Scientist: The target is a DKNYY family protein from Pontibacter, possibly one domain of it: MKCNSRLSLSLLLLLQCVLFSCQREEDLSPKEELIPLQVGNQWTYQVINYMHSGEALDTSLYRRAVLRDTIIYNSRWYILNDGYIVQNSNEGYVYYNRGGQVALILYQNADYGSIGYTYQYPGYLLYVLTTRINTLAPIENAYYSFMGYTFEIENQYTTPNSPTVSSFQKDYVSPDVGLVRSDLFYGDTGRLMRRYELVNYRLN

The starting nanobody, numbered sequentially like the target, is: QVQLQESGGGLVQPGGSLRLSCAASGSGLYLPVMGWYRQPPGKQREWVATIFNNGATNYADSVKGRFAISRDNAKNTVYLQMNDLKPEDTAVYYCNAKFPFGESWGQGTQVTVSS

Structure prediction before any mutation:
Amino acid sequence: MKCNSRLSLSLLLLLQCVLFSCQREEDLSPKEELIPLQVGNQWTYQVINYMHSGEALDTSLYRRAVLRDTIIYNSRWYILNDGYIVQNSNEGYVYYNRGGQVALILYQNADYGSIGYTYQYPGYLLYVLTTRINTLAPIENAYYSFMGYTFEIENQYTTPNSPTVSSFQKDYVSPDVGLVRSDLFYGDTGRLMRRYELVNYRLN
Amino acid sequence: QVQLQESGGGLVQPGGSLRLSCAASGSGLYLPVMGWYRQPPGKQREWVATIFNNGATNYADSVKGRFAISRDNAKNTVYLQMNDLKPEDTAVYYCNAKFPFGESWGQGTQVTVSS
């Protein structure tokens, strides 16, 4: 129980307030951390790229690692080797935005409905829609089986001179390991564009 | 991490042409948006052109009809064909790749248009 406040001379009334506050705090406990973030954590993915025709183009390896932590506005964040700055917040797994625009909750740790974000860049507008699709369920790939969640991310790029360009992404995330699989699709055709599949990891 | 390497800059006479290239290297990142920016002497960096992974393009008004952006998705390479070059096109040209909540910049290549 997190009740360390000093008691006043009206001990009965203060005790009731303290007990009530402790109960409220328990109801507001932080949600599950979706991605294990500790300096030195590493993941290796097999990446398959596909042409718009659907033909497999190439296969490569993608490595993600937590390089270090830092403090931004009195909150601990982690810096990944690809330049993303991330944290597990009370609302989910969050991407920091250095440009001063709103940070993105990429993976919601509860059902908050679909959440939309708008980012203005020179020459285009980026709209991102994030959704948590399911409750805890099995996630499998060719190498591993975990319990986790599925998230959908839609990206829309709008320019003044062209039709909106969109893509759609499904991310399979286990709190025990992190991202297990990511499938990216062309928004116009629904064809698979790229697949990330976890093939190795090391958690400290 | 995405690394961007520009090439193709140089000195050219007014009315001439140059083709810039930018090769993206790095493990497996999805690069939905690539583009070119430029920084003229003594001015802020300004947007020039954008290309999406499906081939759609957009241009700053100052370069429409003279510049053409293209990309080879298989090689993660973007090109800027610059025709009918004018002295006001003199700038350091930067390649940019944007992905959700991340971006990378090249080191820049100098383009100088003078007689």
């Amino acid at each position: 129980m997190k009740c360390n406040s000093r008691l006043s001379l009206s001990l009965l009334l203060l005790l009731q307030c303290v007990l009530f506050s402790c109960q409220r705090e328990e109801d507001l406990s932080p949600k599950e951390e979706l991605i294990p973030l500790q300096v030195g954590n590493q993941w290796t993915y097999q990446v398959i790229n596909y042409m718009h025709s659907g033909e497999a183009l190439d296969t490569s390896l993608y490595r993600r690692a937590v390089l270090r932590d830092t403090i931004i506005y009195n909150s601990r964040w982690y810096i990944l080797n690809d330049g993303y700055i991330v944290q597990n917040s009370n609302e989910g797994y969050v991407y920091y935005n250095r440009g001063g625009q709103v940070a993105l909750i990429l993976y919601q740790n509860a059902d908050y409905g679909s959440i939309g974000y708008t980012y203005q860049y020179p020459g285009y507008l980026l709209y991102v829609l994030t959704t948590r699709i399911n409750t805890l369920a099995p996630i499998e790939n060719a190498y591993y089986s975990f319990m986790g969640y599925t998230f959908e991310i839609e990206n829309q790029y709008t320019t003044p001179n062209s039709p909106t360009v969109s893509s759609f992404q499904k991310d399979y995330v286990s709190p025990d390991v992190g991202l297990v699989r990511s499938d990216l699709f062309y928004g116009d055709t629904g064809r698979l564009m790229r697949r990330y599949e976890l093939v190795n990891y090391r958690l400290n | 991490q995405v690394q961007l390497q520009e090439s193709g800059g140089g000195l050219v006479q007014p009315g001439g042409s140059l083709r810039l290239s930018c090769a993206a290297s790095g493990s497996g990142l999805y690069l939905p948006v690539m583009g070119w920016y430029r920084q003229p002497p003594g001015k802020q960096r300004e947007w020039v052109a954008t290309i999406f992974n499906n081939g759609a393009t957009n241009y700053a008004d100052s370069v429409k009809g003279r510049f053409a952006i293209s990309r080879d998705n298989a090689k993660n390479t973007v090109y800027l064909q610059m025709n009918d070059l004018k002295p006001e096109d003199t700038a350091v040209y930067y390649c940019n790749a944007k992905f959700p909540f991340g971006e990378s910049w090249g080191q820049g290549t100098q383009v100088t248009v003078s007689s």

All structures and binding effects here are model predictions, and experiments might disagree.

Would you expect Val33Tyr in CDR1 with Phe52Trp in CDR2 to loosen the binder's hold?

Colleague: Neither original residue has reliable contacts, since the starting pose is uncertain. Yes, the predicted hold loosens. This variant's placement is also uncertain, so contacts cannot explain why.

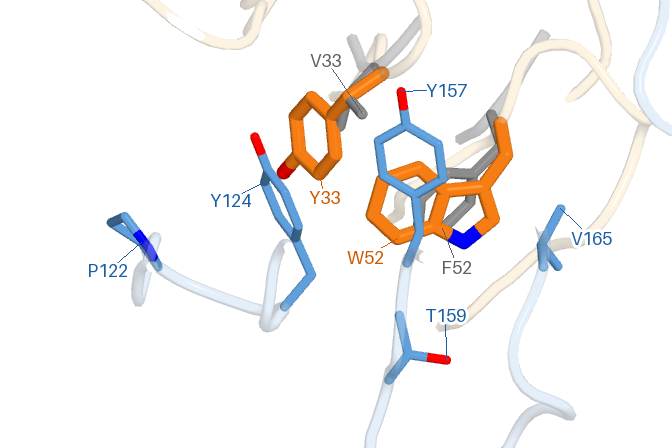
Val33Tyr and Phe52Trp near target Tyr124 and Tyr157, with old side chains gray, new ones orange and target residues blue. The close-ups each come from a single predicted structure, whose polar contacts are dashed; the discussion ignores those that don't recur across predictions.

Scientist: Which way do Asn53Thr in CDR2 and Phe99Ile in CDR3, also without known partners, shift affinity?

Colleague: Neither way; predicted affinity is about unchanged. The pose remains unresolved, and the parent sequence stays.

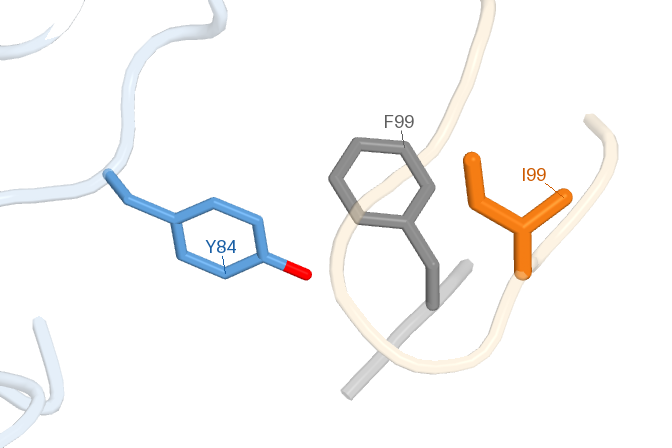
Phe99Ile with target Tyr84.

Scientist: Do Lys98Phe and Phe101Tyr, at CDR3 positions with no established contacts, improve or spoil binding?

Colleague: They seem to do neither in the model. Phe98 meets target Tyr121 and Tyr124, and Tyr101 lies against a hydrophobic patch including Tyr95, Leu104 and Leu106. Those contacts bring no clear gain, so neither swap is kept.

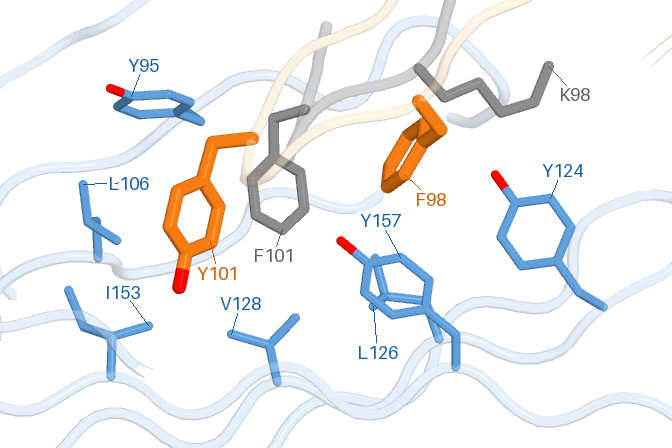
Lys98Phe and Phe101Tyr with target Tyr95, Leu106 and Tyr124.

Scientist: Gly26 in CDR1 has no defined partner either. Should the Gly26Asn variant bind worse than the parent sequence?

Colleague: No, it is predicted to bind better, and becomes the parent sequence. Asn26 rests against target Tyr62. A side chain where glycine had none may help anchor the loop.

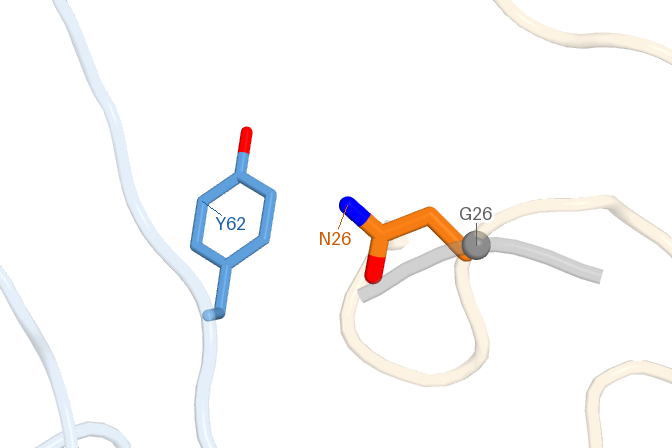
Gly26Asn with target Tyr62.

Scientist: Gly28's backbone now hydrogen-bonds to target Arg194 and Tyr196, while Phe101 touches Tyr84, Tyr95, Leu104 and Tyr119. Is Gly28Asn with Phe101Ile an upgrade?

Colleague: No, it's a predicted downgrade, and the pose becomes uncertain again. Losing glycine's flexibility or phenylalanine's ring could be responsible.

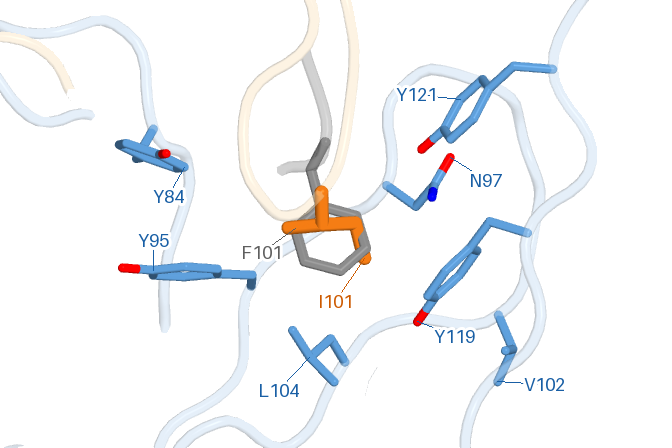
Phe101Ile with target Tyr84, Tyr95, Leu104 and Tyr119.

Scientist: Asn53 lies against target Met193, and Pro100 grazes Tyr84 and Leu126. Would Asn53Asp with Pro100Ile loosen the hold?

Colleague: No, the modelled hold tightens, and both swaps carry forward. Asp53 stays by Met193, while Ile100's backbone hydrogen-bonds to target Tyr84 and Tyr121. Replacing proline frees a backbone NH and relaxes the loop's geometry, which may help, though Asp53 could contribute too.

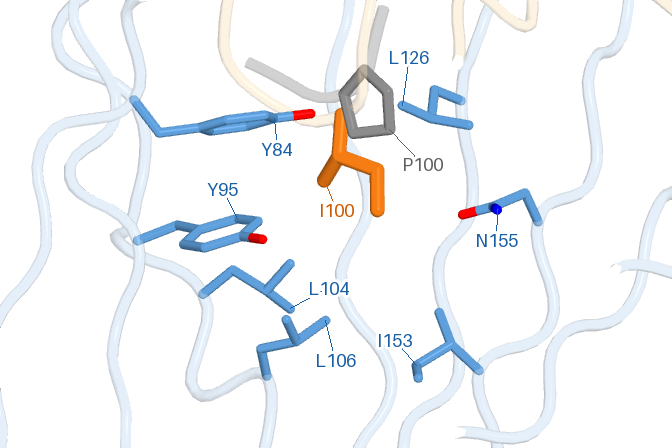
Pro100Ile with target Tyr84, Tyr95, Leu104 and Leu126.

Scientist: Thr50 in CDR2 has no lasting contact, and Lys98 touches target Tyr124. Predict how Thr50Ala with Lys98Val shifts affinity.

Colleague: Sharply upward in the prediction, giving a new parent sequence. Ala50 meets target Tyr124 and Val98 meets Tyr121. Binder Ser27 and Tyr30 gain hydrogen bonds to target Arg194 and Asn155, respectively, and framework Tyr37 reaches target Pro122. Smaller, nonpolar side chains probably let these tyrosines nestle in, but the swaps share the credit.

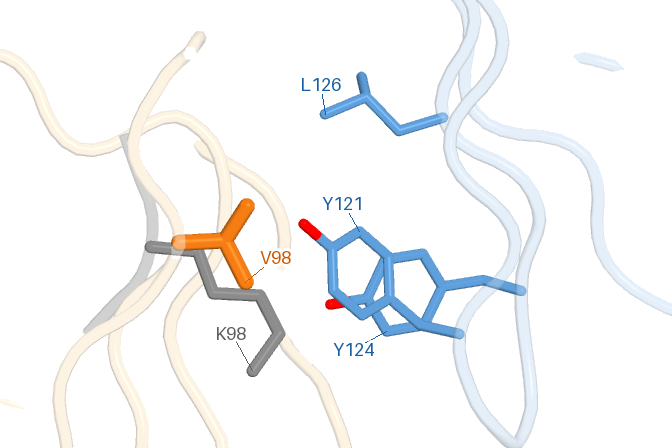
Lys98Val with target Tyr121, Tyr124 and Leu126.

Scientist: Asp53 now hydrogen-bonds to target Tyr157 and Ser167. Asn58 in CDR2 bonds to target Gly123's backbone and touches Thr159. Does Asp53Asn with Asn58Glu improve or spoil binding?

Colleague: It badly spoils predicted binding. Asn53 keeps only Ser167, and Glu58 moves to target Ser162. The pose shifts, and binder Ser27 and Gly28 lose their bonds to target Arg194. CDR2's polar contacts may hold the whole binder in register.

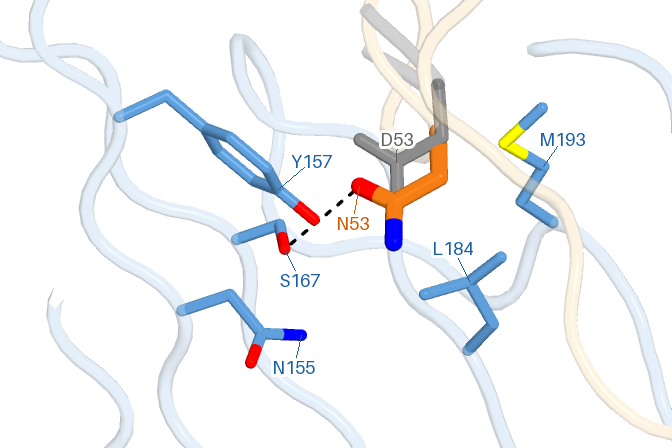
Asp53Asn with target Tyr157 and Ser167.

Scientist: Should Asp53Ile with Gly102Met bind worse? Asp53 has those same bonds, and Gly102 in CDR3 only brushes target Tyr121.

Colleague: Yes, far worse, by prediction. Ile53 touches target Met193, and Met102 reaches Gly83 and Tyr84. Isoleucine's side chain cannot hydrogen-bond, a plausible cost, and binder Asn54 also loses its bond to target Ser166.

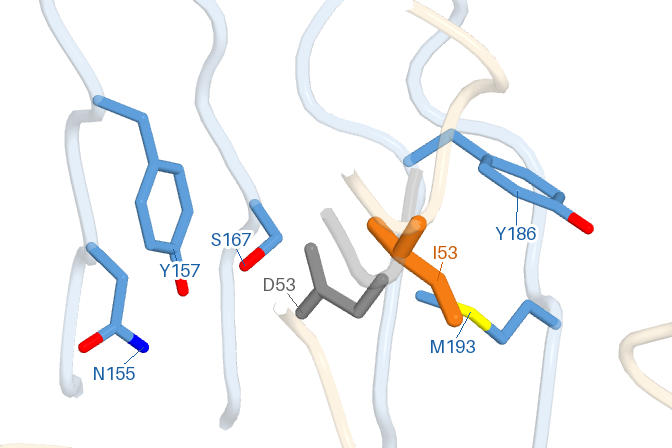
Asp53Ile with target Tyr157, Ser167 and Met193.

Scientist: Is Gly28Ile with Asp53Tyr an upgrade, given Gly28's bonds to target Arg194 and Tyr196, and Asp53's to Tyr157 and Ser167?

Colleague: No, it's a large computed downgrade. Ile28 keeps the backbone bonds and adds target Val47 and Tyr62. Tyr53 turns to Met193 and bonds to Arg194. The extra bulk may disturb the fit, since Asp53's bonds vanish along with those from binder Ser27 to Arg194 and Tyr30 to Asn155.

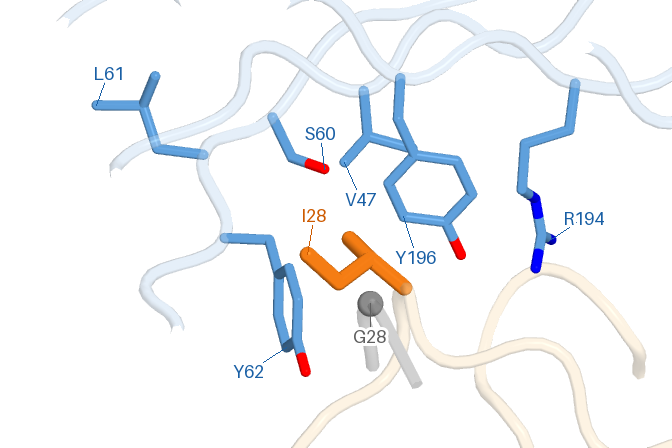
Gly28Ile with target Val47, Tyr62, Arg194 and Tyr196.

Scientist: Would Gly28Leu with Asn58Tyr loosen the hold? The old residues bond to target Arg194 and Tyr196, and to Gly123, respectively.

Colleague: Yes, the predicted hold loosens greatly. Leu28 retains the backbone bonds and touches target Val47 and Tyr62. Tyr58 stays against Thr159 but lacks the Gly123 bond, while binder Ile100 loses target Tyr95. Added bulk apparently cannot make up for these losses.

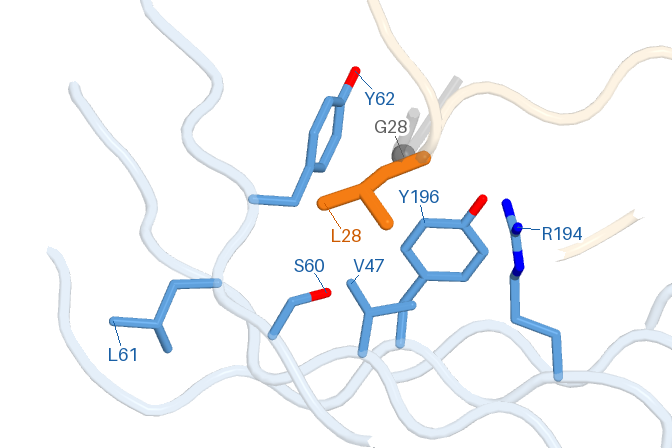
Gly28Leu with target Val47, Tyr62, Arg194 and Tyr196.

Scientist: Phe52 sits against target Tyr124, Tyr157 and Thr159. Which way does affinity go with Phe52Ile, plus Gly28Ala at the position bonded to Arg194 and Tyr196?

Colleague: Steeply downward in the model. The binder shifts, and Ala28 trades its backbone bonds for contact with target Leu57. Ile52 gains Val165 but loses Tyr124, suggesting that a flat ring bridges the tyrosines better. Either swap could drive the drop.

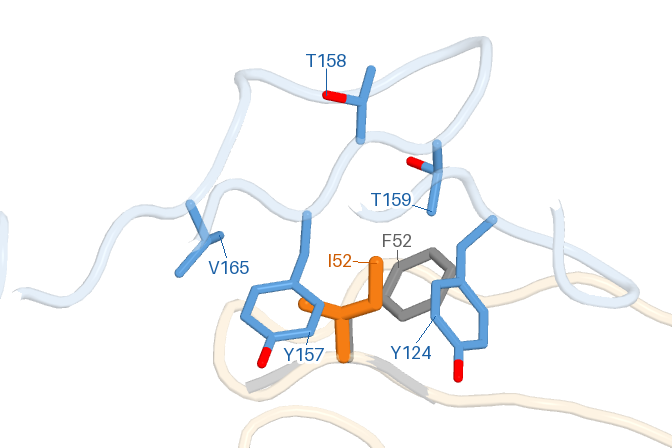
Phe52Ile with target Tyr124, Tyr157 and Val165, the old binder laid onto the new pose.

Scientist: Val33 touches target Tyr124 and Tyr157, and Gly28 has its usual backbone bonds. Does Gly28Asn with Val33Ile improve or spoil binding?

Colleague: It tends to spoil predicted binding. Asn28 keeps those bonds and adds others to target Ser60 and Leu61, while Ile33 adds Leu126. Binder Ile100 loses target Tyr95, but contacts explain the decline poorly. Glycine may permit a loop shape that other residues strain.

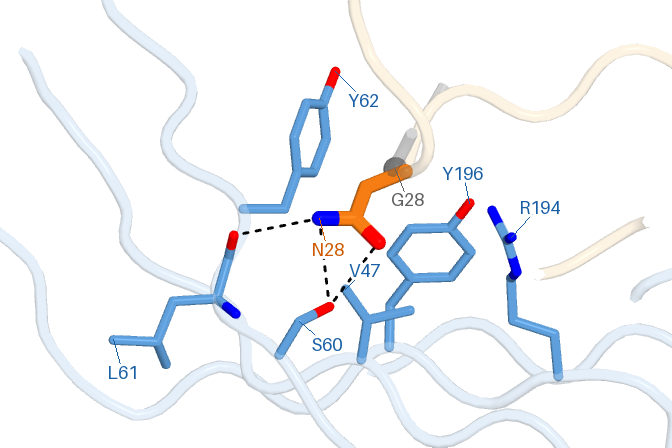
Gly28Asn with target Ser60, Leu61, Arg194 and Tyr196.

Scientist: Should Asp53Met with Gly102Ile bind worse, replacing the residues that bond to target Tyr157 and Ser167 and skim Tyr121?

Colleague: Yes, it is expected to bind much worse. The pose moves, Met53 hardly reaches target Val165, and Ile102 meets Gly83 and Tyr84. Losing aspartate's hydrogen bonds is again a likely cause.

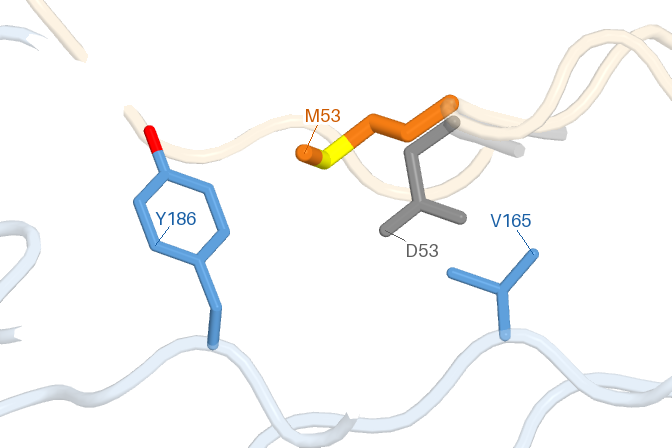
Asp53Met with target Val165 and Tyr186, the old binder laid onto the new pose.

Scientist: Ser27's backbone bonds to target Arg194, and Phe101 rests on Tyr95. Is Ser27Thr with Phe101Tyr an upgrade?

Colleague: No, it's a large predicted downgrade. Tyr101 adds target Tyr84 and Leu106, but Thr27 only grazes Arg194, and binder Gly28 loses its bond there too. Threonine's branching may distort CDR1, although Tyr101 could also displace the binder.

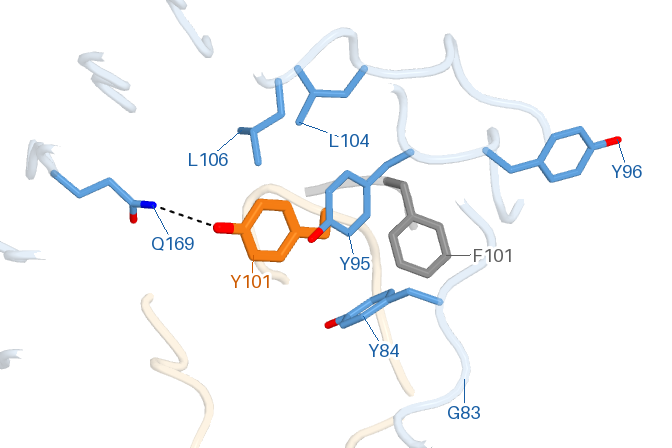
Phe101Tyr with target Tyr84, Tyr95 and Leu106.

Scientist: Leu29 in CDR1 touches target Asp82, and Gly102 skims Tyr121. Would Leu29Glu with Gly102Ile loosen the hold?

Colleague: No, the predicted hold is about unchanged, so the parent sequence stays. Glu29 hydrogen-bonds to target Tyr62 and, through its backbone, Arg194, but sits near negatively charged Asp82. Ile102 meets Tyr84, Tyr95 and Asn97, while CDR2 loses some contacts. Gains and costs may cancel. Tolerance of Ile102 here hints that Asp53Met was the costly swap earlier.

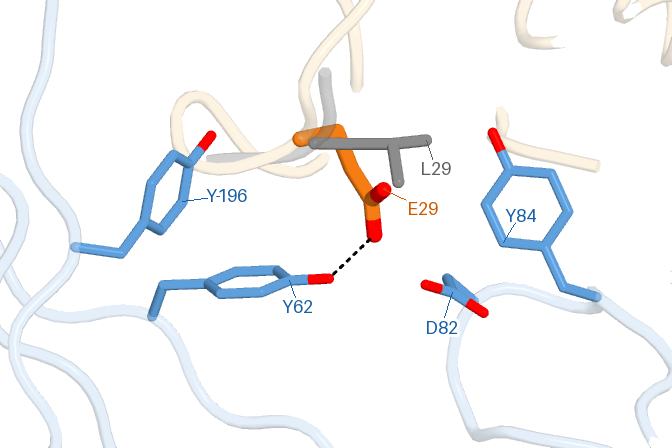
Leu29Glu with target Tyr62, Asp82 and Tyr196.

Scientist: Which design comes out best?

Colleague: The one carrying Gly26Asn, Thr50Ala, Asn53Asp, Lys98Val and Pro100Ile has a confident pose and far better predicted binding than the start: QVQLQESGGGLVQPGGSLRLSCAASNSGLYLPVMGWYRQPPGKQREWVAAIFDNGATNYADSVKGRFAISRDNAKNTVYLQMNDLKPEDTAVYYCNAVFIFGESWGQGTQVTVSS

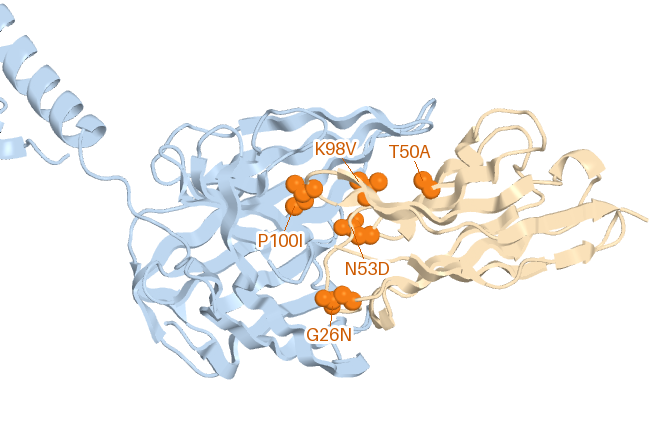
The whole final complex, with the target pale blue, the binder pale orange and side chains that differ from the start as orange spheres.

Scientist: What does this target want from a binder?

Colleague: The predictions favor close packing on its tyrosine-rich strands, secured by hydrogen bonds. In CDR1, Asn26 meets target Tyr62, the Ser27 and Gly28 backbones engage Arg194, and Tyr30 bonds to Asn155 and Ser167.

Compact, nonpolar Val33, Ala50 and Val98 suit target Tyr121 and Tyr124, with aromatic Phe52 spanning Tyr124 and Tyr157. Short, polar Asp53 bonds to target Tyr157 and Ser167, and Asn58 to Gly123. Hydrophobic Ile100 and Phe101 cover target Tyr95, while framework Tyr37 and Trp47 cover Pro122.

The predictions argue against enlarging Gly28 or replacing Asp53, Phe52 or Asn58, although those swaps always come paired with another. They also disfavor adding bulk for extra contact at the expense of existing hydrogen bonds.